# Designing an antibody Fv against a DsrE family protein

Target, a DsrE family protein: MSGTADSDVDSLGIVLETADPERAWNAFRLGITALEDGKDVSVFLLGEGVEAEEITDHDEFDVRARMEAFDEAGGQLLACGTCLEIRNSEGSDVCPVSTMSDLLDVVTTSDRVLTIG

Starting Fv, numbered sequentially along each chain: VH: DVQLQESGPSLVKPSQTLSLTCSVTGDDLEFFVFSWIRKFPGNRLEYMGYVSPDDKQYYNPSLKSRISITRDTSKNQYYLDLNSVTTEDTATYYCANQAGSYWGQGTLVTVSA VL: DIVLTQSPATLSVTPGNSVSLSCRASQSVSNRLHWYQQKSHESPRLLIKFAKQSISGIPSRFSGSGSGTDFTLSINSVETEDFGMYFCQQYRPRGNTFGGGTKLEIK

The two are predicted to dock like this:
């Protein structure tokens, strides 16, 4: 047994559109679990989702800590550049500024794509 | 931050089992996945495999008949066993996280009589 | 298995000049390709992830480009500390492979 639980799905794309602490936290938790199961995972922060990295020190849903864990587990993390500019924010080394072309690549090359709004 | 250190014998005889330990320290280690990689004389790197937090093993197919990677989470240690070694297994052995951002210093293992 | 072919095997350069190192994959890896530097007696050091994403602490003279099967690491104005081995790695949890490396040496 090669150790893959689902041999038909090797990659997962997650489009995160919310800064809700619990939903964002679970998005990264799913991403980490998928990486640990041997899948490639990309998370693209879109709209309000670009605010997720600002969620720190939350008693139950420390999203920033889960984002860092996702990055350390080898996940790809991308953020909408226009969405950041509208919010007067810059990307970070953990979450670099990205384009709609990058999102299109995630959507068209992932075996499964889901959005969390 | 995370620190990794490989330890084990530097000399192993042919046909024996090579056993190495990766000791890991740092914060939030439960979210990291650690792999074994080796570098042969001549500067070629080979990915060997890893063990997931739920104890699934992912091995390079060329090694899968001889390799075992296990862990002890209470000690934050990850173990490499490579059976039936030959002189072609002489290499510097590294542990690293899957993202490649943290590497141990490497340990040279020589297989010779 | 995905084979990564790096060229040239050895690249001699005078400090101050710029160079490009090639990595070609036997089949598409999308953008899942990373670049490492390894100097003598040191561990590999991640330079670029996901083909072109920068890494904190890595000098800005290092940049990556490409997607699919053809990838390039560019070093603008090579410095003496840049000499050593350079490896590409395709980034798949189940199928990680490394290129054969390019040795960057002083001309």

All structures and reported effects on binding come from computation, not experiment.

## Contacts with the target's loops

The first mutant carries light-chain F50N, Q53I and P93K. In the starting design, F50 lies against target G75 and Q76, Q53 against target P96, and P93 against target G38, K39 and D40. The predicted effect is strongly negative. No reliable pose emerges, so the new contacts are unknown, although losing both an aromatic face and a compact proline could spoil the fit. The starting design remains the incumbent, the best so far.

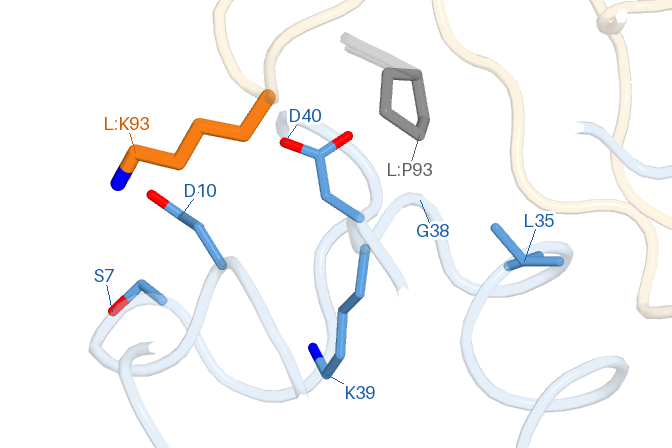
Light-chain P93K near target G38, K39 and D40, overlaid on the earlier pose, with the old side chain gray, the new one orange and target residues blue. These views use one predicted model apiece and draw its polar contacts as dashes; only those that persist from model to model count as bonds in the text.

Next come heavy-chain K56L, replacing a salt-bridge partner of target D37, and light-chain P93I, again at target G38 to D40. This mutant is expected to be a much weaker binder, and its placement is uncertain. Leucine cannot form the salt bridge, and position 93 may lack room for a larger residue, but the two causes cannot be separated.

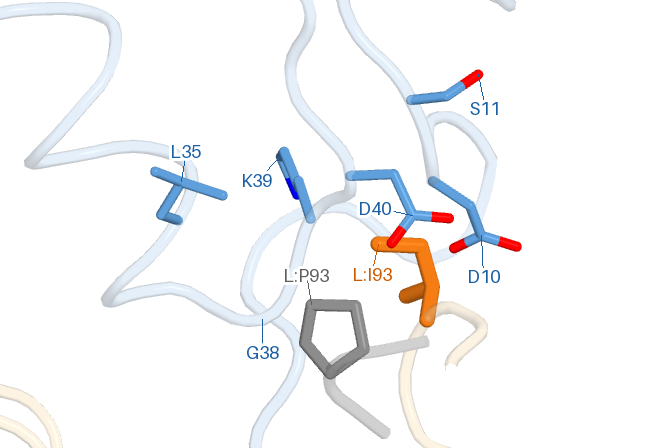
Light-chain P93I beside target G38, K39 and D40, with the mutant superimposed on the earlier pose.

Heavy-chain Y58L is combined with light-chain S30K and Q53L. Y58 rests on target G3 and D37 and hydrogen-bonds to the D37 backbone; S30 grazes target D105 and T109, and Q53 meets target P96. The set is expected to hurt badly. Again there is no dependable pose, leaving the loss of the tyrosine's ring and hydroxyl as only one possible explanation.

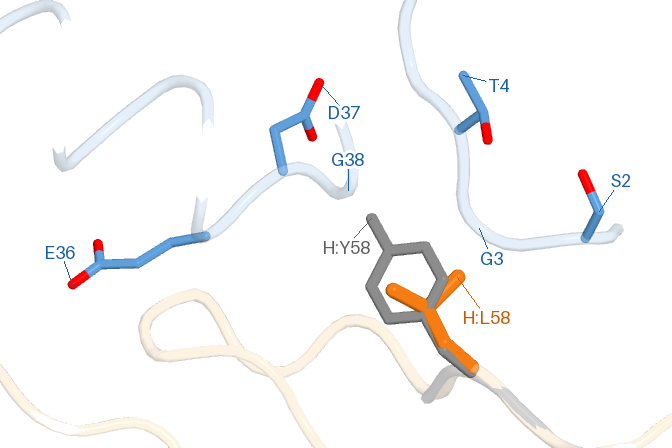
Heavy-chain Y58L near target G3, E36 and D37, overlaid on the earlier pose.

## Around target E72

Heavy-chain F32W alters a ring lying on target E72, while light-chain R32Y replaces an arginine that packs and forms a salt bridge with target D40. The predicted effect is negative. W32 still meets E72, and Y32 contacts D40 and hydrogen-bonds to target S42, with light-chain R92 taking over the salt bridge. However, heavy-chain F31 leaves target A69 and heavy-chain Y58 loses its backbone bond, suggesting that the bulkier tryptophan may shift its neighbors.

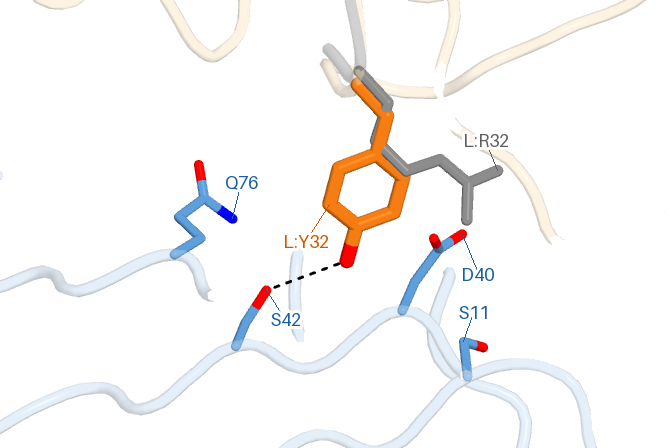
Light-chain R32Y with target D40, S42 and Q76.

The following mutant has heavy-chain V33F, Q57F and S101R. V33 only brushes target E36, Q57 skims target S2 and G3, and S101 hydrogen-bonds to target E72. It is expected to be a stronger binder and becomes the incumbent, carrying all three substitutions forward. F33 reaches target L35, E36 and A73, R101 forms a salt bridge with E72, and F57 stays peripheral. Fuller packing and the new charge pair probably outweigh the lost bonds from heavy-chain K56 and Y58 to target D37.

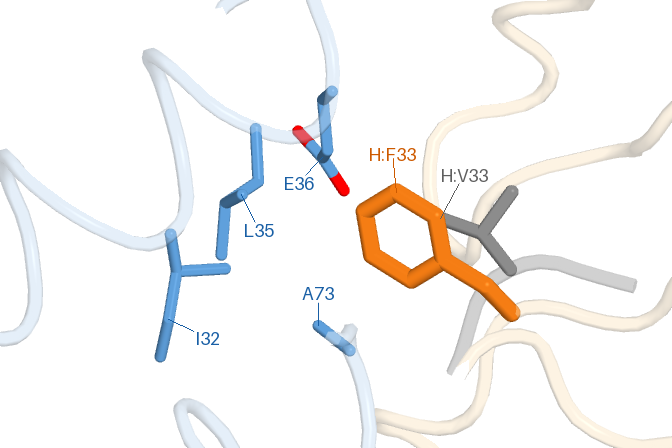
Heavy-chain V33F among target I32, L35, E36 and A73.

Heavy-chain Q98I and Y102K change a residue resting on target A73 and another that grazes target E72. The predicted effect is neutral, so the incumbent stays. I98 keeps the A73 contact, and K102 finds no lasting partner. Heavy-chain R101 loses its salt bridge while heavy-chain K56 regains one with target D37, so gains and losses may cancel.

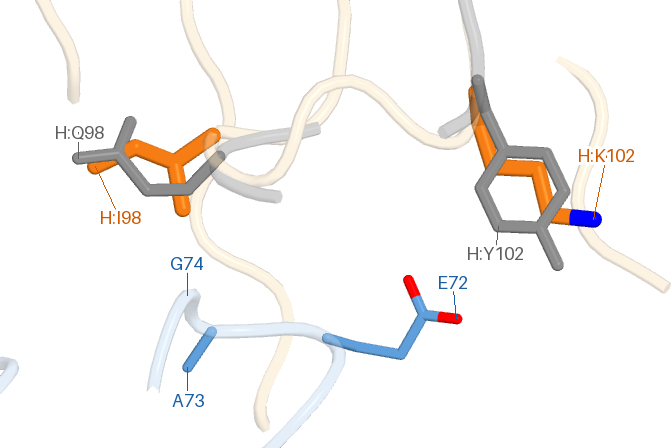
Heavy-chain Q98I and Y102K near target E72, A73 and G74.

## The CDR-H1 aromatics and the light-chain contacts

Heavy-chain F32H and K56Y come with light-chain R94Y. In the incumbent, F32 covers target E72 and K56 leans on target E36, while R94 contacts target G38 and hydrogen-bonds to the backbone of target G3 and D37. The combination is expected to hurt greatly. H32 hardly reaches E72, both tyrosines settle against E36, and heavy-chain F33 loses target L35. The new rings may crowd that area, and removing positive charges probably suits this acidic surface poorly.

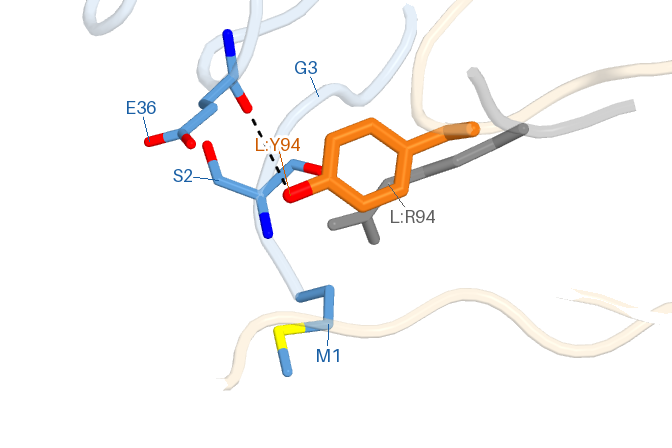
Light-chain R94Y near target G3 and E36, with the old binder superimposed on the new pose.

Heavy-chain F33L and light-chain F50M each replace a phenylalanine, the first lying on target L35, E36 and A73, the second on target G75 and Q76. A much weaker binder is expected, and no trustworthy pose is found. Both replacements are hydrophobic, which suggests that at least one site needs the breadth of a flat ring.

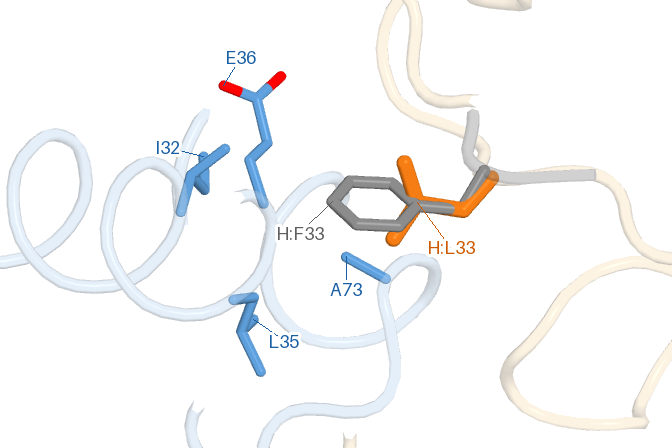
Heavy-chain F33L near target L35, E36 and A73, overlaid on the earlier pose.

Another mutant joins heavy-chain F31N to light-chain R32Y and R92Q. F31 sits on target R66 and A69, R32 pairs with target D40, and R92 just brushes D40. Predicted binding is essentially unchanged, and the incumbent holds. N31 retains A69, Y32 again contacts D40 and hydrogen-bonds to target S42, and Q92 remains marginal. The S42 bond may offset the missing salt bridge. This tolerance casts suspicion on heavy-chain F32W in the earlier pairing, though the backgrounds differ.

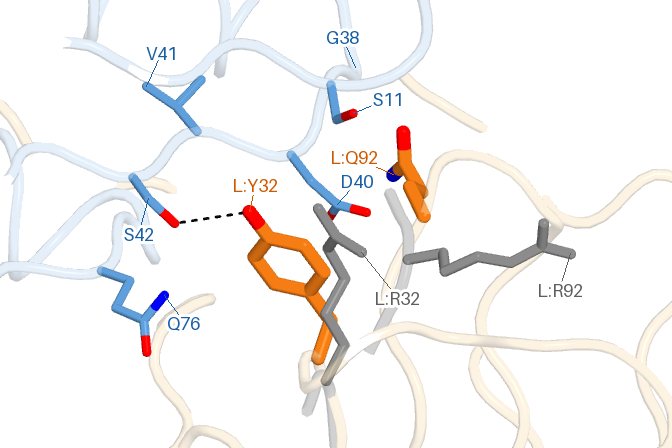
Light-chain R32Y and R92Q around target D40, S42 and Q76.

Heavy-chain D54N and F57L are tested with light-chain F50L. D54 presses against the like-charged target E36, F57 skims target M1 and G3, and F50 covers target G75 and Q76. Here the predicted effect is sharply negative. N54 hydrogen-bonds to E36, but neither leucine holds a contact, and light-chain R32 stops packing against target D40. Losing F50 is the likeliest cause, since a flat ring can lie close over a glycine and every mutant lacking it has fared poorly.

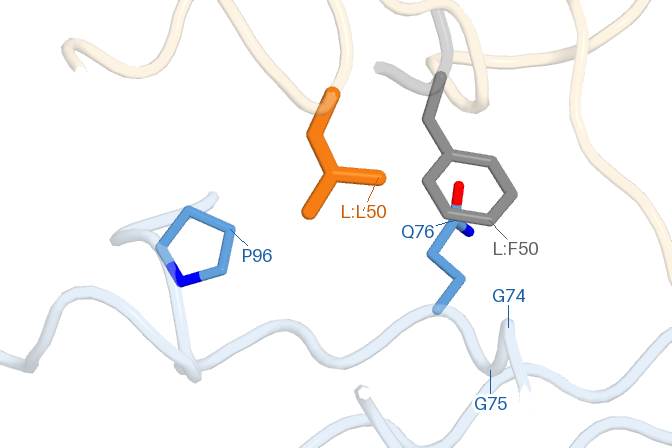
Light-chain F50L beside target G75, Q76 and P96.

## CDR-H2 and target E36

Heavy-chain S52T modifies a serine lying against target E36, and light-chain S30H one that scarcely reaches target T109. The pair is expected to help, and both pass into the new incumbent. T52 hydrogen-bonds to E36 while keeping its packing, and H30 now rests on T109. Threonine's methyl group may orient the hydroxyl, and histidine's length may close a gap; either could supply the gain.

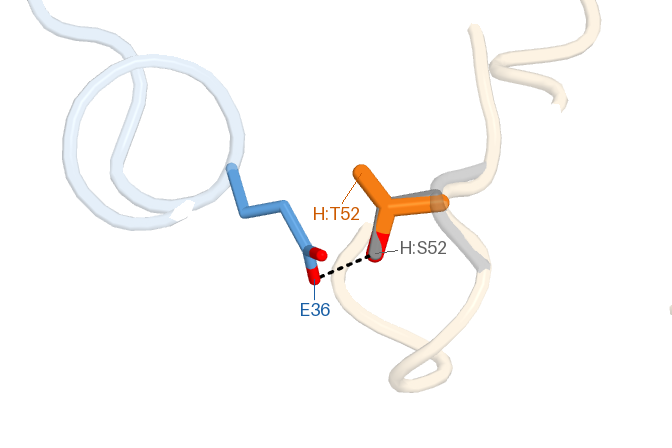
Heavy-chain S52T next to target E36.

Heavy-chain D54E, F57T and Q98K follow. D54 packs against target E36 and bonds to it through its own backbone, F57 grazes target S2, and Q98 rests on target A73. The predicted effect is about nil, leaving the incumbent in place. E54 reproduces the aspartate's contacts, T57 has no stable partner, and K98 only brushes target L35 and A73. Heavy-chain A99 and R101 lose some contacts with target D71 and E72, and the structure does not explain why this costs so little.

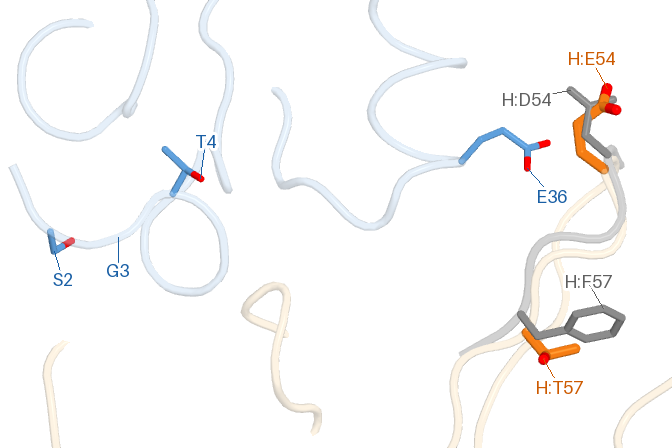
Heavy-chain D54E and F57T near target S2, G3 and E36.

The next substitutions are heavy-chain F33H, T52S and Y102G. F33 spans target L35, E36 and A73, T52 hydrogen-bonds to E36, and Y102 lightly touches target E72. This mutant is expected to be a far weaker binder. H33 hydrogen-bonds to E36 and contacts E72 and A73 but gives up L35; S52 loses the hydrogen bond, and G102 holds no contact. A polar ring probably serves the L35 patch less well, though the other changes may contribute.

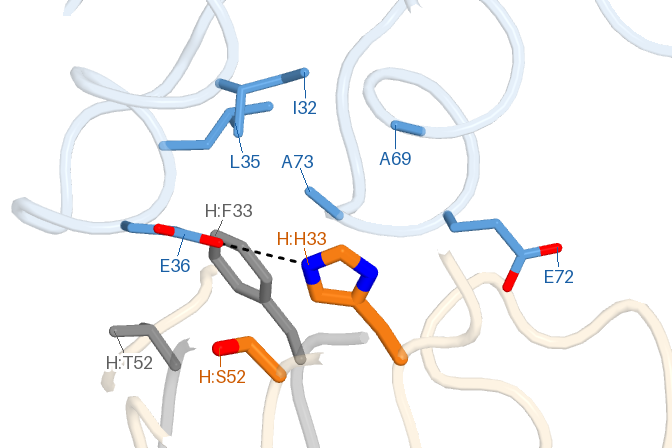
Heavy-chain F33H and T52S among target L35, E36, E72 and A73.

Heavy-chain P53S and Q98K accompany light-chain P93G. P53 is barely in reach of target E36, Q98 sits on target A73, and P93 lies along target G38 to D40. The predicted effect is positive, and the mutant takes over as incumbent with all three. S53 hydrogen-bonds to E36, G93 bonds through its backbone to D40, and K98 only grazes A73. Light-chain R32 also gains a bond to the backbone of target V41. Replacing proline frees a backbone NH, and glycine may allow a closer approach than lysine or isoleucine would, though no substitution here is isolated.

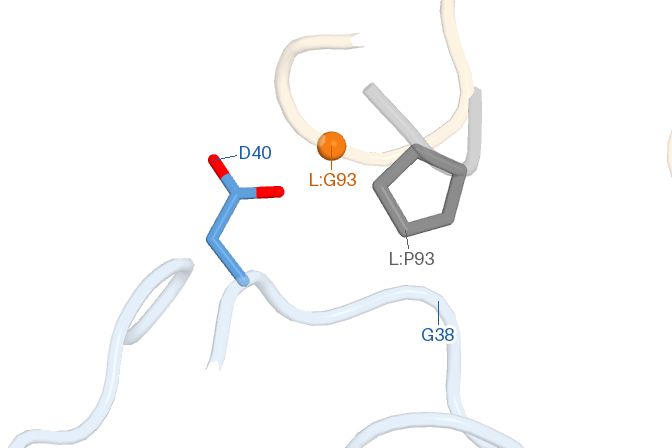
Light-chain P93G at target G38 and D40, with the old binder superimposed on the new pose.

Heavy-chain F31L and D54E are combined with light-chain I55M. F31 now contacts target I32, R66 and A69, D54 abuts target E36, and I55 has no regular partner. No appreciable change in binding is predicted, and the incumbent is kept. L31 retains R66 and A69 but not I32, E54 adds a backbone bond to E36, and M55 stays out of contact. Extra bonds from heavy-chain T52 and S53 to E36 may balance the lost packing.

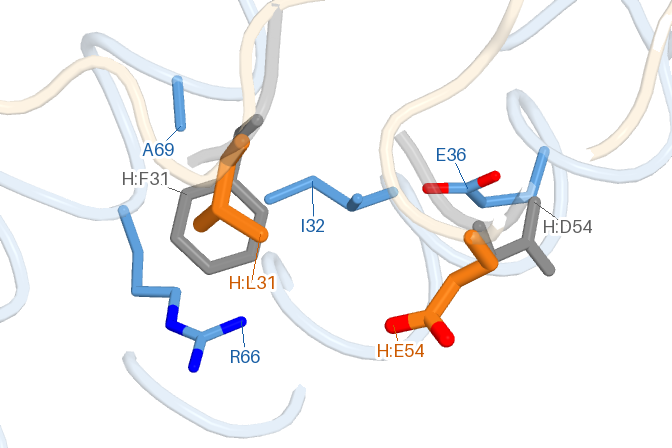
Heavy-chain F31L and D54E with target I32, E36, R66 and A69.

## The interface as a whole

The best design overall carries heavy-chain V33F, S52T, P53S, Q57F, Q98K and S101R, plus light-chain S30H and P93G. It is expected to be a much stronger binder than the starting Fv, and its interface is modelled with confidence.

Final sequence: VH: DVQLQESGPSLVKPSQTLSLTCSVTGDDLEFFFFSWIRKFPGNRLEYMGYVTSDDKFYYNPSLKSRISITRDTSKNQYYLDLNSVTTEDTATYYCANKAGRYWGQGTLVTVSA VL: DIVLTQSPATLSVTPGNSVSLSCRASQSVHNRLHWYQQKSHESPRLLIKFAKQSISGIPSRFSGSGSGTDFTLSINSVETEDFGMYFCQQYRGRGNTFGGGTKLEIK

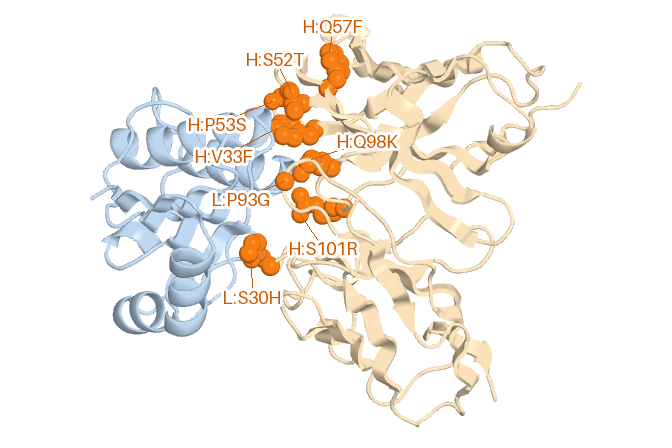
The final complex, with the target pale blue, the binder pale orange and side chains that differ from the start as orange spheres.

The predictions favor phenylalanine at three sites: heavy-chain 33 over target L35, E36 and A73, heavy-chain 32 on target E72, and light-chain 50 over target G75 and Q76. Around these rings they favor small hydroxyl residues at heavy-chain 52 and 53 for target E36, arginine at heavy-chain 101 for target E72, and histidine at light-chain 30 against target T109. Target D40 is best served by glycine at light-chain 93, with arginine at light-chain 32, where tyrosine also appears acceptable.

Heavy-chain 31, 57 and 98 look more tolerant. The changes to avoid are replacing those three phenylalanines, enlarging light-chain 93, and exchanging heavy-chain K56, heavy-chain Y58 or light-chain R94 for the uncharged residues tried there. Because every mutant combines substitutions, these preferences remain inferences about individual positions.